The starting design is a 117-residue nanobody directed at an HTH gntR-type domain-containing protein from Aerococcus.

Target sequence: MSKLHEQVADDLRKKIENGTYPENSLIPKELDLVKEYEVSRTTIRTAIQTLVDEGYLHRKKKAGTKVISSKIDQSFTHIIESYNDEMKRKGLDPSTQVISQVVIPADEEVADALEIKKEAPVIKLIRLRFSNGTPIVLVTTYIPYEGNEALETVNFTSQSFYHTLKTMDKEITQIKRHLEIRKADETEAALLNIAKGDPLYYFKSVARIADNTAIEYSKSTYRGDINSFSFVIKV

Starting nanobody: QVQLQESGGGLVQAGGSLRLSCKASGIVSRINLITWYRQAPGKERELVALIFTQGYPNTVDSVKGRFTISRDNVQNTVYLEMNNLKPEDTAVYYCNAILRGSPEDYWGQGTQVTVSS

Co-folded model of the target and the binder:
Amino acid sequence: MSKLHEQVADDLRKKIENGTYPENSLIPKELDLVKEYEVSRTTIRTAIQTLVDEGYLHRKKKAGTKVISSKIDQSFTHIIESYNDEMKRKGLDPSTQVISQVVIPADEEVADALEIKKEAPVIKLIRLRFSNGTPIVLVTTYIPYEGNEALETVNFTSQSFYHTLKTMDKEITQIKRHLEIRKADETEAALLNIAKGDPLYYFKSVARIADNTAIEYSKSTYRGDINSFSFVIKV
Amino acid sequence: QVQLQESGGGLVQAGGSLRLSCKASGIVSRINLITWYRQAPGKERELVALIFTQGYPNTVDSVKGRFTISRDNVQNTVYLEMNNLKPEDTAVYYCNAILRGSPEDYWGQGTQVTVSS
């Protein structure tokens, strides 16, 4: 029913997914695959190209074909862009579920981070964010309510927070992030589909707009098993 | 405002099965998330399972493979199917709803599940 190159691509994909071909390793040479699968070299090349196009493999000039890491390389620490734009730029299918979107009084931590009075109203937005149907990050966001009242009723299941801010002339120009490692509690584990105690990247971030007003304080917990973070430091 | 009514609890032998129901009434269109919790005597209330209005059912590790959460949008009811029950599953089971625009969670009155050895 399926063409030979599709059957080969399916089998290679399974070997990548089950660890027979580990991440960052090279798959066998084309001629070895021709022998293994008993198909033409053209069939093997087509199957490999299918997996390159799907993001499982990367051709290295004169060095063979490398299995790409399954972790999502998060680069939000280097550029300011919405989650949806970042995921789409990486060839991933983003989605978001809103857990909570309410106005509450700021506690001391939130008030200090946003440089507002304790008990001043803030919008608290909790989102579970997905890539290709897999939950990857749980984000709690606090926004000062004064001057941002319209955000209370925005549908953040379908609308980008950063894009919405841009339409309000409140484009974020600076983000300060603090990173820690945490272990997932029971609730985080259930939401993120991991085990209690699994490692999380925990970010606390304060975002500012052009006049240096703090517009967002966020706490993000990324699954440690499917995310990696990369930095370039130039001197 | 939302009201939640749990049902389907009872006494069952170890290895047996029960299906709990959480029927929601009131402003159900604002529900984002339904969660099942349980509380054994003298213990803290603990999360068991969750489901978003738009899907994504999940359970905690301790019951994974034995419990399944599902939703009937016509009946506005969330189910917890509990299989291969163990004495340590004995607890009062509560459903909880989180609504858009409400700072407070909504809780049902709970239903007792007792698993005998």

Residues are numbered sequentially along each chain, not by an antibody scheme. All structures and binding outcomes here are computed, not measured.

The nanobody spans two neighboring surfaces. On the target's strands, binder N32 (CDR1) and G101 (CDR3) hydrogen-bond to the backbones of V98 and Q101, respectively. On the helical surface, binder L47 and L50 together cover target E186, T187, A190 and L191, while binder N58 bonds to A190 and N193. The CDR2 aromatics F52 and Y56 bridge the two surfaces.

Every mutation is in the binder, and each variant is built on and compared with the baseline, the best design so far.

## Variant 1: F52L, Q54G

F52 packs against target Q97, I99, L128 and L191, while Q54 grazes Q97 and T157. Predicted binding is greatly improved, and both mutations enter the baseline.

L52 keeps only the Q97 and I99 contacts, but the backbones of binder G54 and G55 now hydrogen-bond to Q97, and Y56 bonds to the target's N193 backbone. A smaller side chain and a flexible glycine may together let CDR2 settle closer.

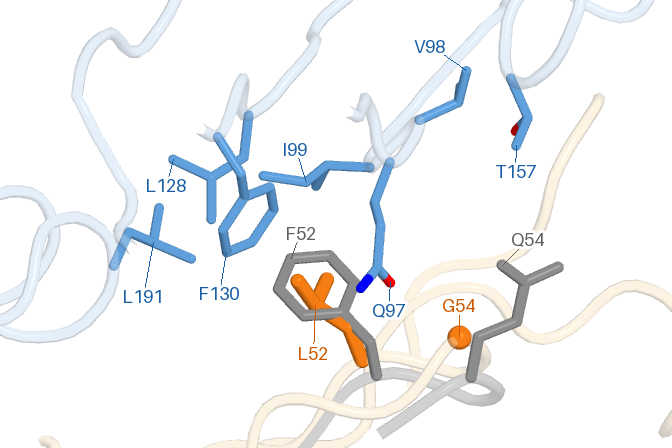
F52L and Q54G, with old side chains gray, new ones orange, and target residues including Q97, I99 and L191 blue. Throughout, dashed lines are the polar contacts of just the one model drawn; the text goes by what most predictions agree on, which may be fewer bonds.

## Variant 2: N32I, P103I

N32 packs against target V98 and I99 and bonds to both backbones; P103 brushes target V102 and I104. The calculation strongly disfavors the pair.

The isoleucines contact target I99 and I104, but I32 cannot make asparagine's side-chain hydrogen bonds, and the bonds from binder G55 to Q97 and Y56 to N193 disappear. The added packing apparently does not compensate.

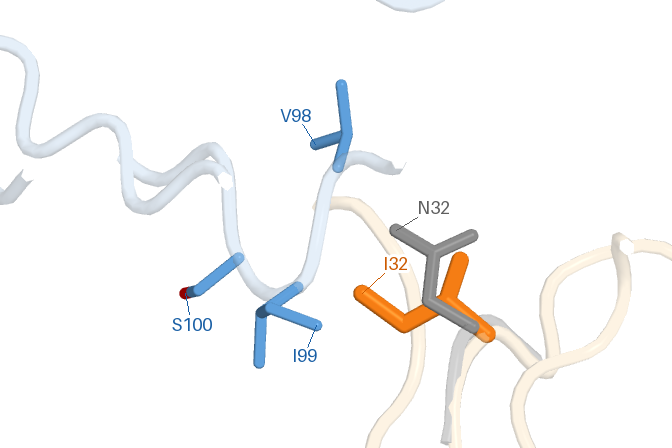
N32I beside target V98, I99 and S100.

## Variant 3: L33I, L52I

L33 only just reaches target I99, and L52 rests on Q97 and I99. Predicted binding is sharply reduced.

Both isoleucines pack against target I99, and I52 adds L191, yet binder G54 and G55 lose their bonds to Q97, and Y56 its packing against L191. Branching close to the backbone may displace CDR2.

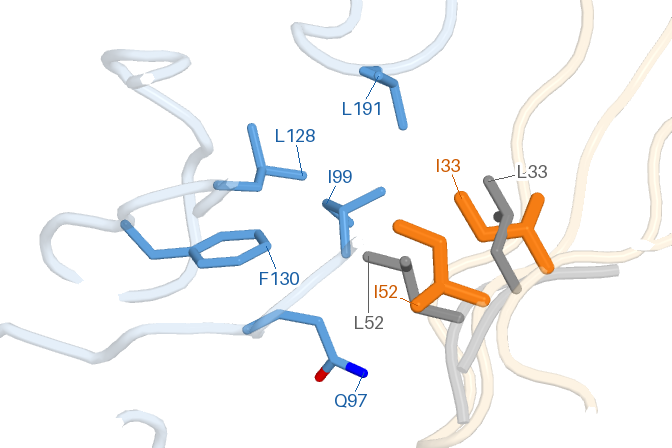
L52I and L33I near target Q97, I99 and L191.

## Variant 4: L52I, N58Y

L52 contacts target Q97 and I99; N58 hydrogen-bonds to N193 and the A190 backbone. This combination is computed to be highly unfavorable.

No reliable binding arrangement emerges. Tyrosine is probably too long to reproduce asparagine's bonds, though L52I may also contribute.

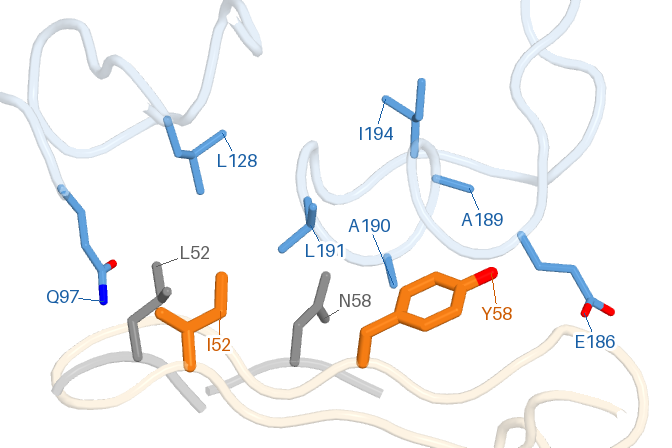
L52I and N58Y with target Q97, A190 and L191.

## Variant 5: G54N, P103W

G54 bonds through its backbone to target Q97, and P103 skims target V102 and I104. Predicted binding is much reduced.

The modelled complex is too uncertain to interpret. Lost glycine flexibility and tryptophan's bulk are both plausible causes.

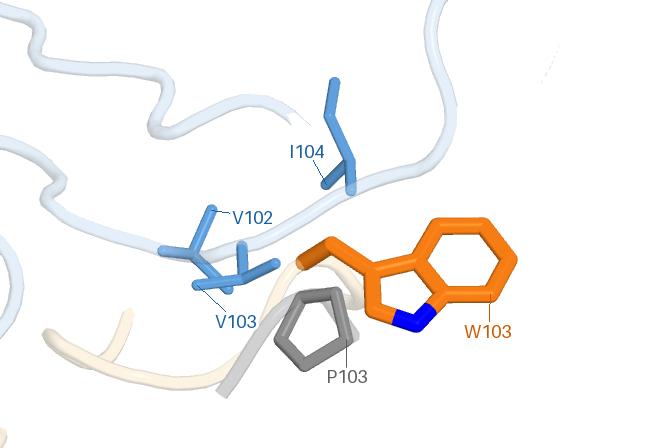
P103W beside target V102, V103 and I104.

## Variant 6: Y56N, R100F

Y56 lies against target L128, F130, P135 and L191 and bonds to the L191 and N193 backbones; R100 hardly contacts target Q101. Predicted binding is essentially unchanged, so the baseline stays.

N56 retains the F130 contact and L191 bond, while F100 packs against target Q101 and T153. Gains in CDR3 may offset losses in CDR2.

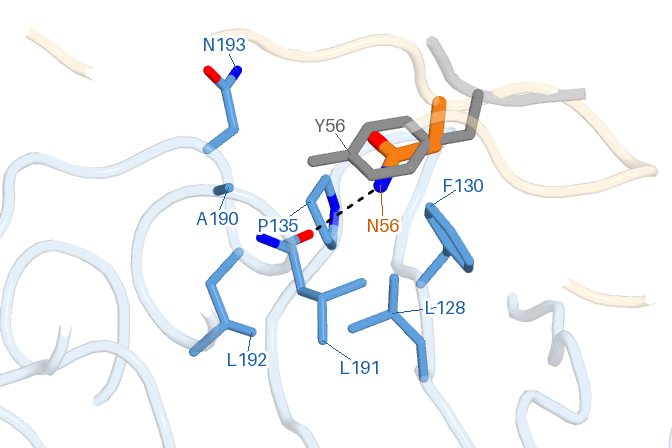
Y56N among target L128, F130, P135 and L191.

## Variant 7: L52F, G54A, G55E, Y56R

L52, G54 and G55 all engage target Q97, and Y56 covers the hydrophobic patch around F130. The set is heavily disfavored by the calculation.

The nanobody cannot be placed with confidence. Replacing both glycines while bringing charge to a nonpolar patch could disrupt the loop's fit.

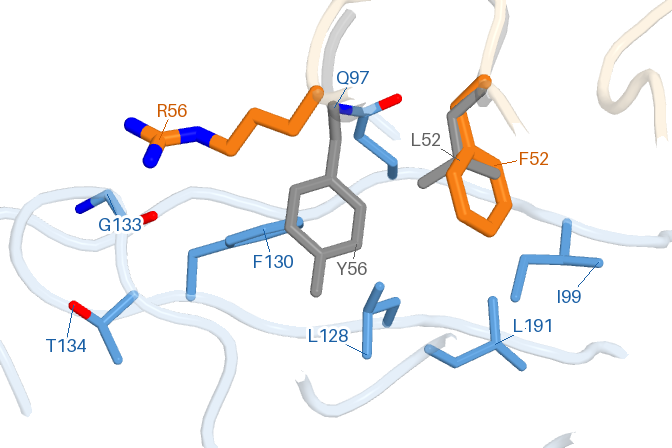
Y56R and L52F, laid onto the baseline pose, near target I99, F130 and L191.

## Variant 8: L50W, L52H, N58S, P103V

L50 sits on target A190 and L191, L52 on Q97 and I99; N58 bonds to A190 and N193, and P103 grazes V102 and I104. Predicted binding is greatly reduced.

No dependable pose results. Tryptophan may crowd the helix, and serine may be too short for asparagine's bonds.

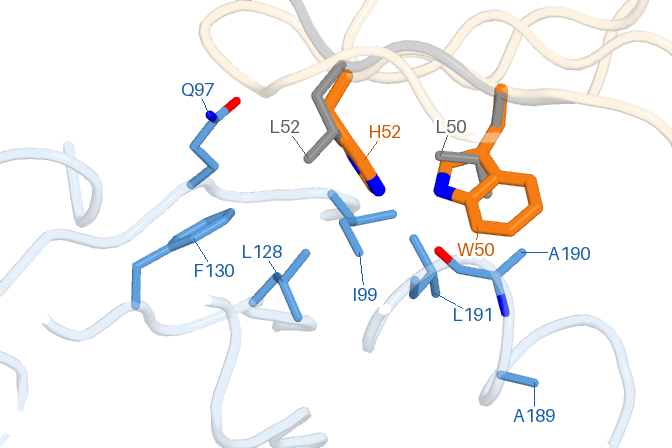
L52H and L50W, overlaid on the baseline pose, with target Q97, A190 and L191.

## Variant 9: N32D, G54T, G55F, I98P

N32 bonds to target V98 and I99, both glycines bond to Q97, and binder I98 leans on target I99. The mutations are computed to be very unfavorable.

T54 bonds to and packs against Q97, but D32 nearly loses the strand, and F55 and P98 make no lasting contact. Aspartate, unlike asparagine, cannot donate a side-chain hydrogen bond to a backbone carbonyl, which may explain part of the loss.

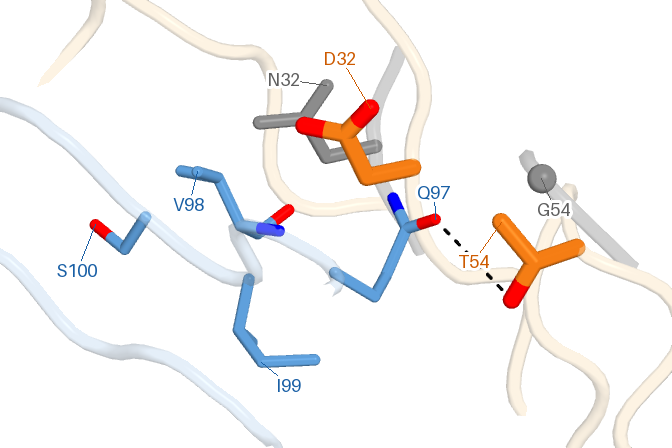
N32D and G54T along target Q97 to S100.

## Variant 10: N32L, L33M

N32 hydrogen-bonds to the target's V98 and I99 backbones, while L33 scarcely meets I99. Predicted binding is improved, and this variant becomes the baseline.

L32 spreads across target V98, I99 and S100, and M33 packs against I99 as binder I98 lets go of it. Well-fitted nonpolar contact can apparently replace these hydrogen bonds, although neither mutation can be credited alone.

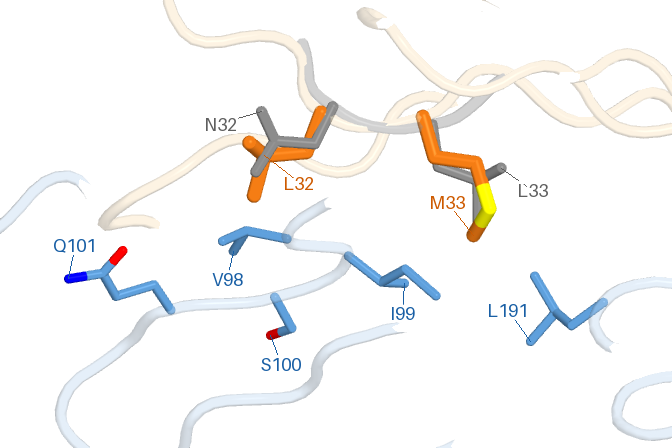
N32L and L33M beside target V98, I99 and S100.

## Variant 11: L52M, G54H

L52 packs against target Q97, to which the G54 backbone bonds. The calculation strongly disfavors these replacements.

M52 reaches further, adding target I99 and L128, but the bonds from binder positions 54 and 55 to Q97 are lost. As in variant 3, extra packing seems a poor trade for the loop's close approach.

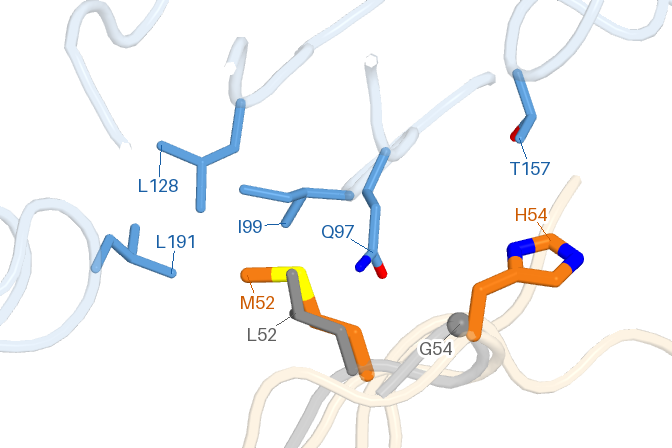
L52M and G54H near target Q97, I99, L128 and T157.

## Variant 12: L32T, S102D

L32 covers target V98, I99 and S100, and S102 lightly touches target V102. Predicted binding stays about level, and neither mutation is kept.

T32 packs against target I99 and bonds to its backbone, plausibly making up for leucine's wider coverage. D102 remains peripheral, and binder E46 comes near the like-charged target E186.

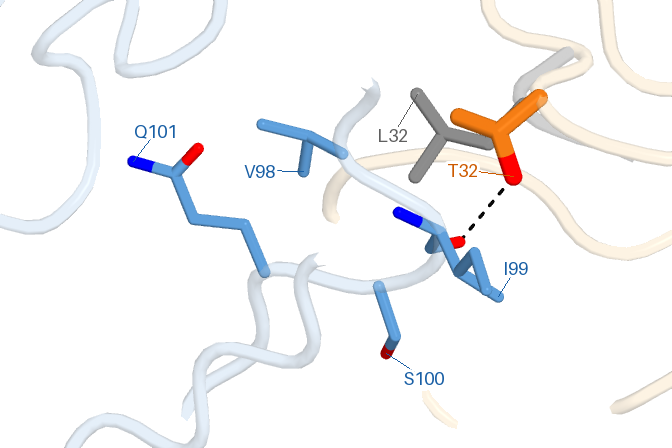
L32T along target V98 to Q101.

## Variant 13: L32V, I98G, R100H, P103I

L32 lies along target V98 to S100, and R100 bonds to target Q101; binder I98 and P103 make only glancing contacts. Predicted binding is markedly reduced.

H100 still bonds to Q101 and I103 meets target I104, but V32 hardly reaches the strand and M33 loses I99. Valine has neither leucine's reach nor threonine's hydroxyl, and the CDR3 mutations may also loosen that loop.

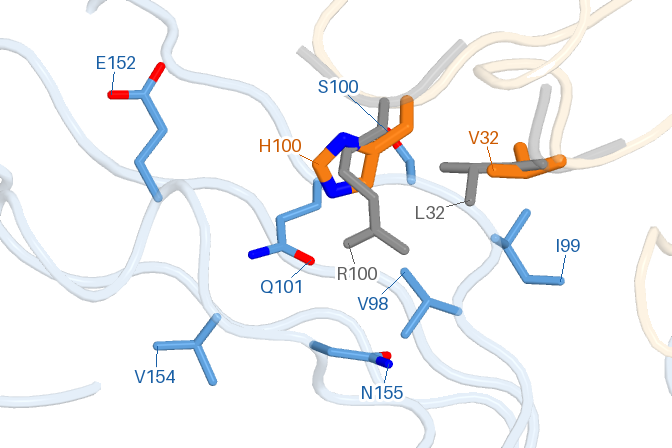
L32V and R100H with target V98, I99 and Q101.

## Variant 14: L32Y, L50V, Y56L, S102M

L32 contacts target V98 to S100, L50 the helix, and Y56 the F130 patch; S102 brushes target V102. The result is computed to be far less favorable.

With no trustworthy pose, contacts cannot explain it, though three packing residues change shape at once.

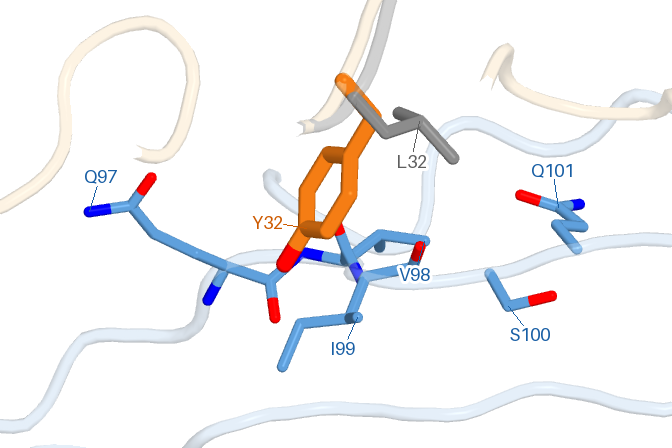
L32Y, placed on the baseline pose, along target Q97 to Q101.

## Variant 15: L32F, R100Y

L32 rests on target V98 to S100, and R100 hydrogen-bonds to target Q101. Predicted binding is severely reduced.

The nanobody's placement is uncertain. Since variant 6 accommodates an aromatic at binder position 100, crowding at position 32 is the likelier cause.

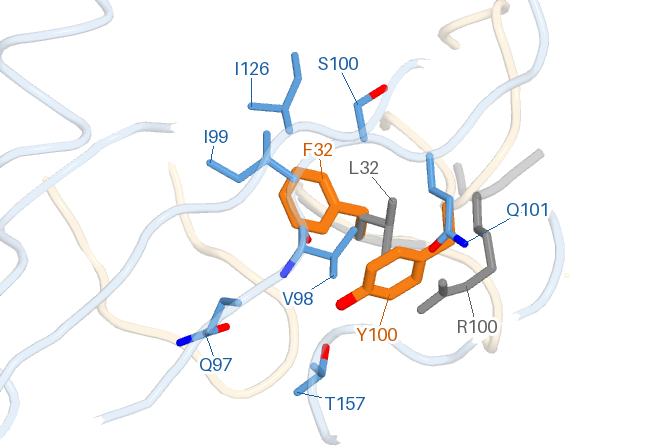
L32F and R100Y, superposed on the baseline pose, near target V98, I99 and Q101.

## Variant 16: N58Y, P103W

N58 bonds to target A190 and N193, while P103 lies at the edge of target V102 and I104. Together the mutations are strongly disfavored by the calculation.

No convincing complex is predicted. Either large ring could obstruct docking, and the pairings in variants 4 and 5 do not isolate them.

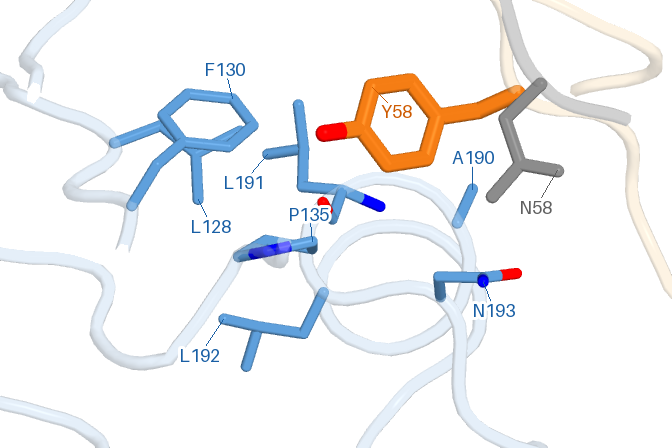
N58Y, laid onto the baseline pose, beside target A190, L191 and N193.

## Variant 17: L32T, I34T, P57K, G101N

L32 packs along target V98 to S100, and G101 shares a backbone hydrogen bond with target Q101; I34 and P57 have no stable target contact. Predicted binding is improved, and all four mutations are kept.

T32 bonds to the target's I99 backbone, T34 and K57 stay off the interface, and N101 only grazes target Q101 and V102. Binder L47 and Y56 gain hydrogen bonds to E186 and A190, respectively, while M33 loses I99 and G55 loses Q97. Because L32T brings no clear gain in variant 12, the other mutations may help indirectly, perhaps by seating the nanobody against the helix.

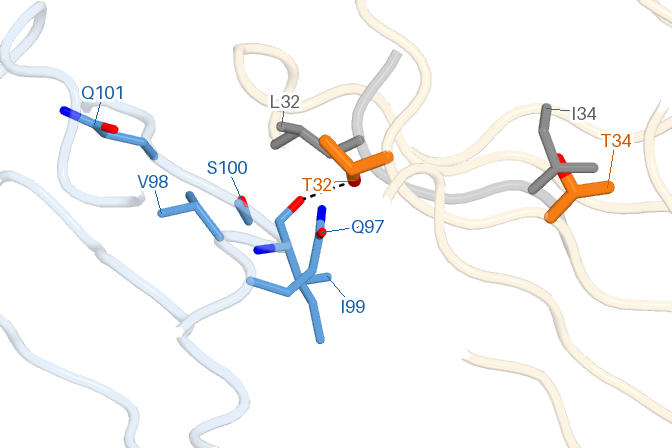
L32T and I34T with target Q97 to Q101.

## What the target asks of a binder

Variant 17 is the best design overall, with a confidently modelled interface and predicted binding greatly improved over the start. It carries N32T, L33M, I34T, F52L, Q54G, P57K and G101N.

Final sequence: QVQLQESGGGLVQAGGSLRLSCKASGIVSRITMTTWYRQAPGKERELVALILTGGYKNTVDSVKGRFTISRDNVQNTVYLEMNNLKPEDTAVYYCNAILRNSPEDYWGQGTQVTVSS

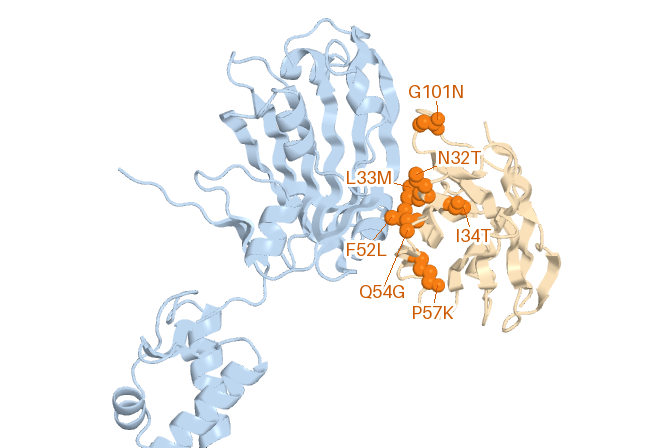
The final complex, with the target pale blue, the binder pale orange, and side chains that differ from the start as orange spheres.

Since mutations always come in groups, preferences at single positions are inferences. Along the target's strands, the predictions favor leucine at binder position 52 and glycines at 54 and 55, bringing the CDR2 backbone close to Q97. Position 32 suits a small, neutral hydrogen-bond donor facing target I99, or leucine paired with M33. Binder R100 holds target Q101 by packing and a backbone bond.

On the helical side, the predictions favor binder L47 and L50 for nonpolar packing around A190, and N58 for bonds to A190 and N193. Binder Y56 joins the two surfaces, covering the F130 patch while bonding to the target backbone, although asparagine is tolerated there alongside R100F.

The predictions disfavor variants with aromatic, acidic or nonpolar beta-branched residues at binder position 32, as well as every variant that replaces L50, L52, G54, N58 or the lightly contacting P103. Above all, they argue against extra side-chain packing that costs CDR2 its backbone hold on target Q97.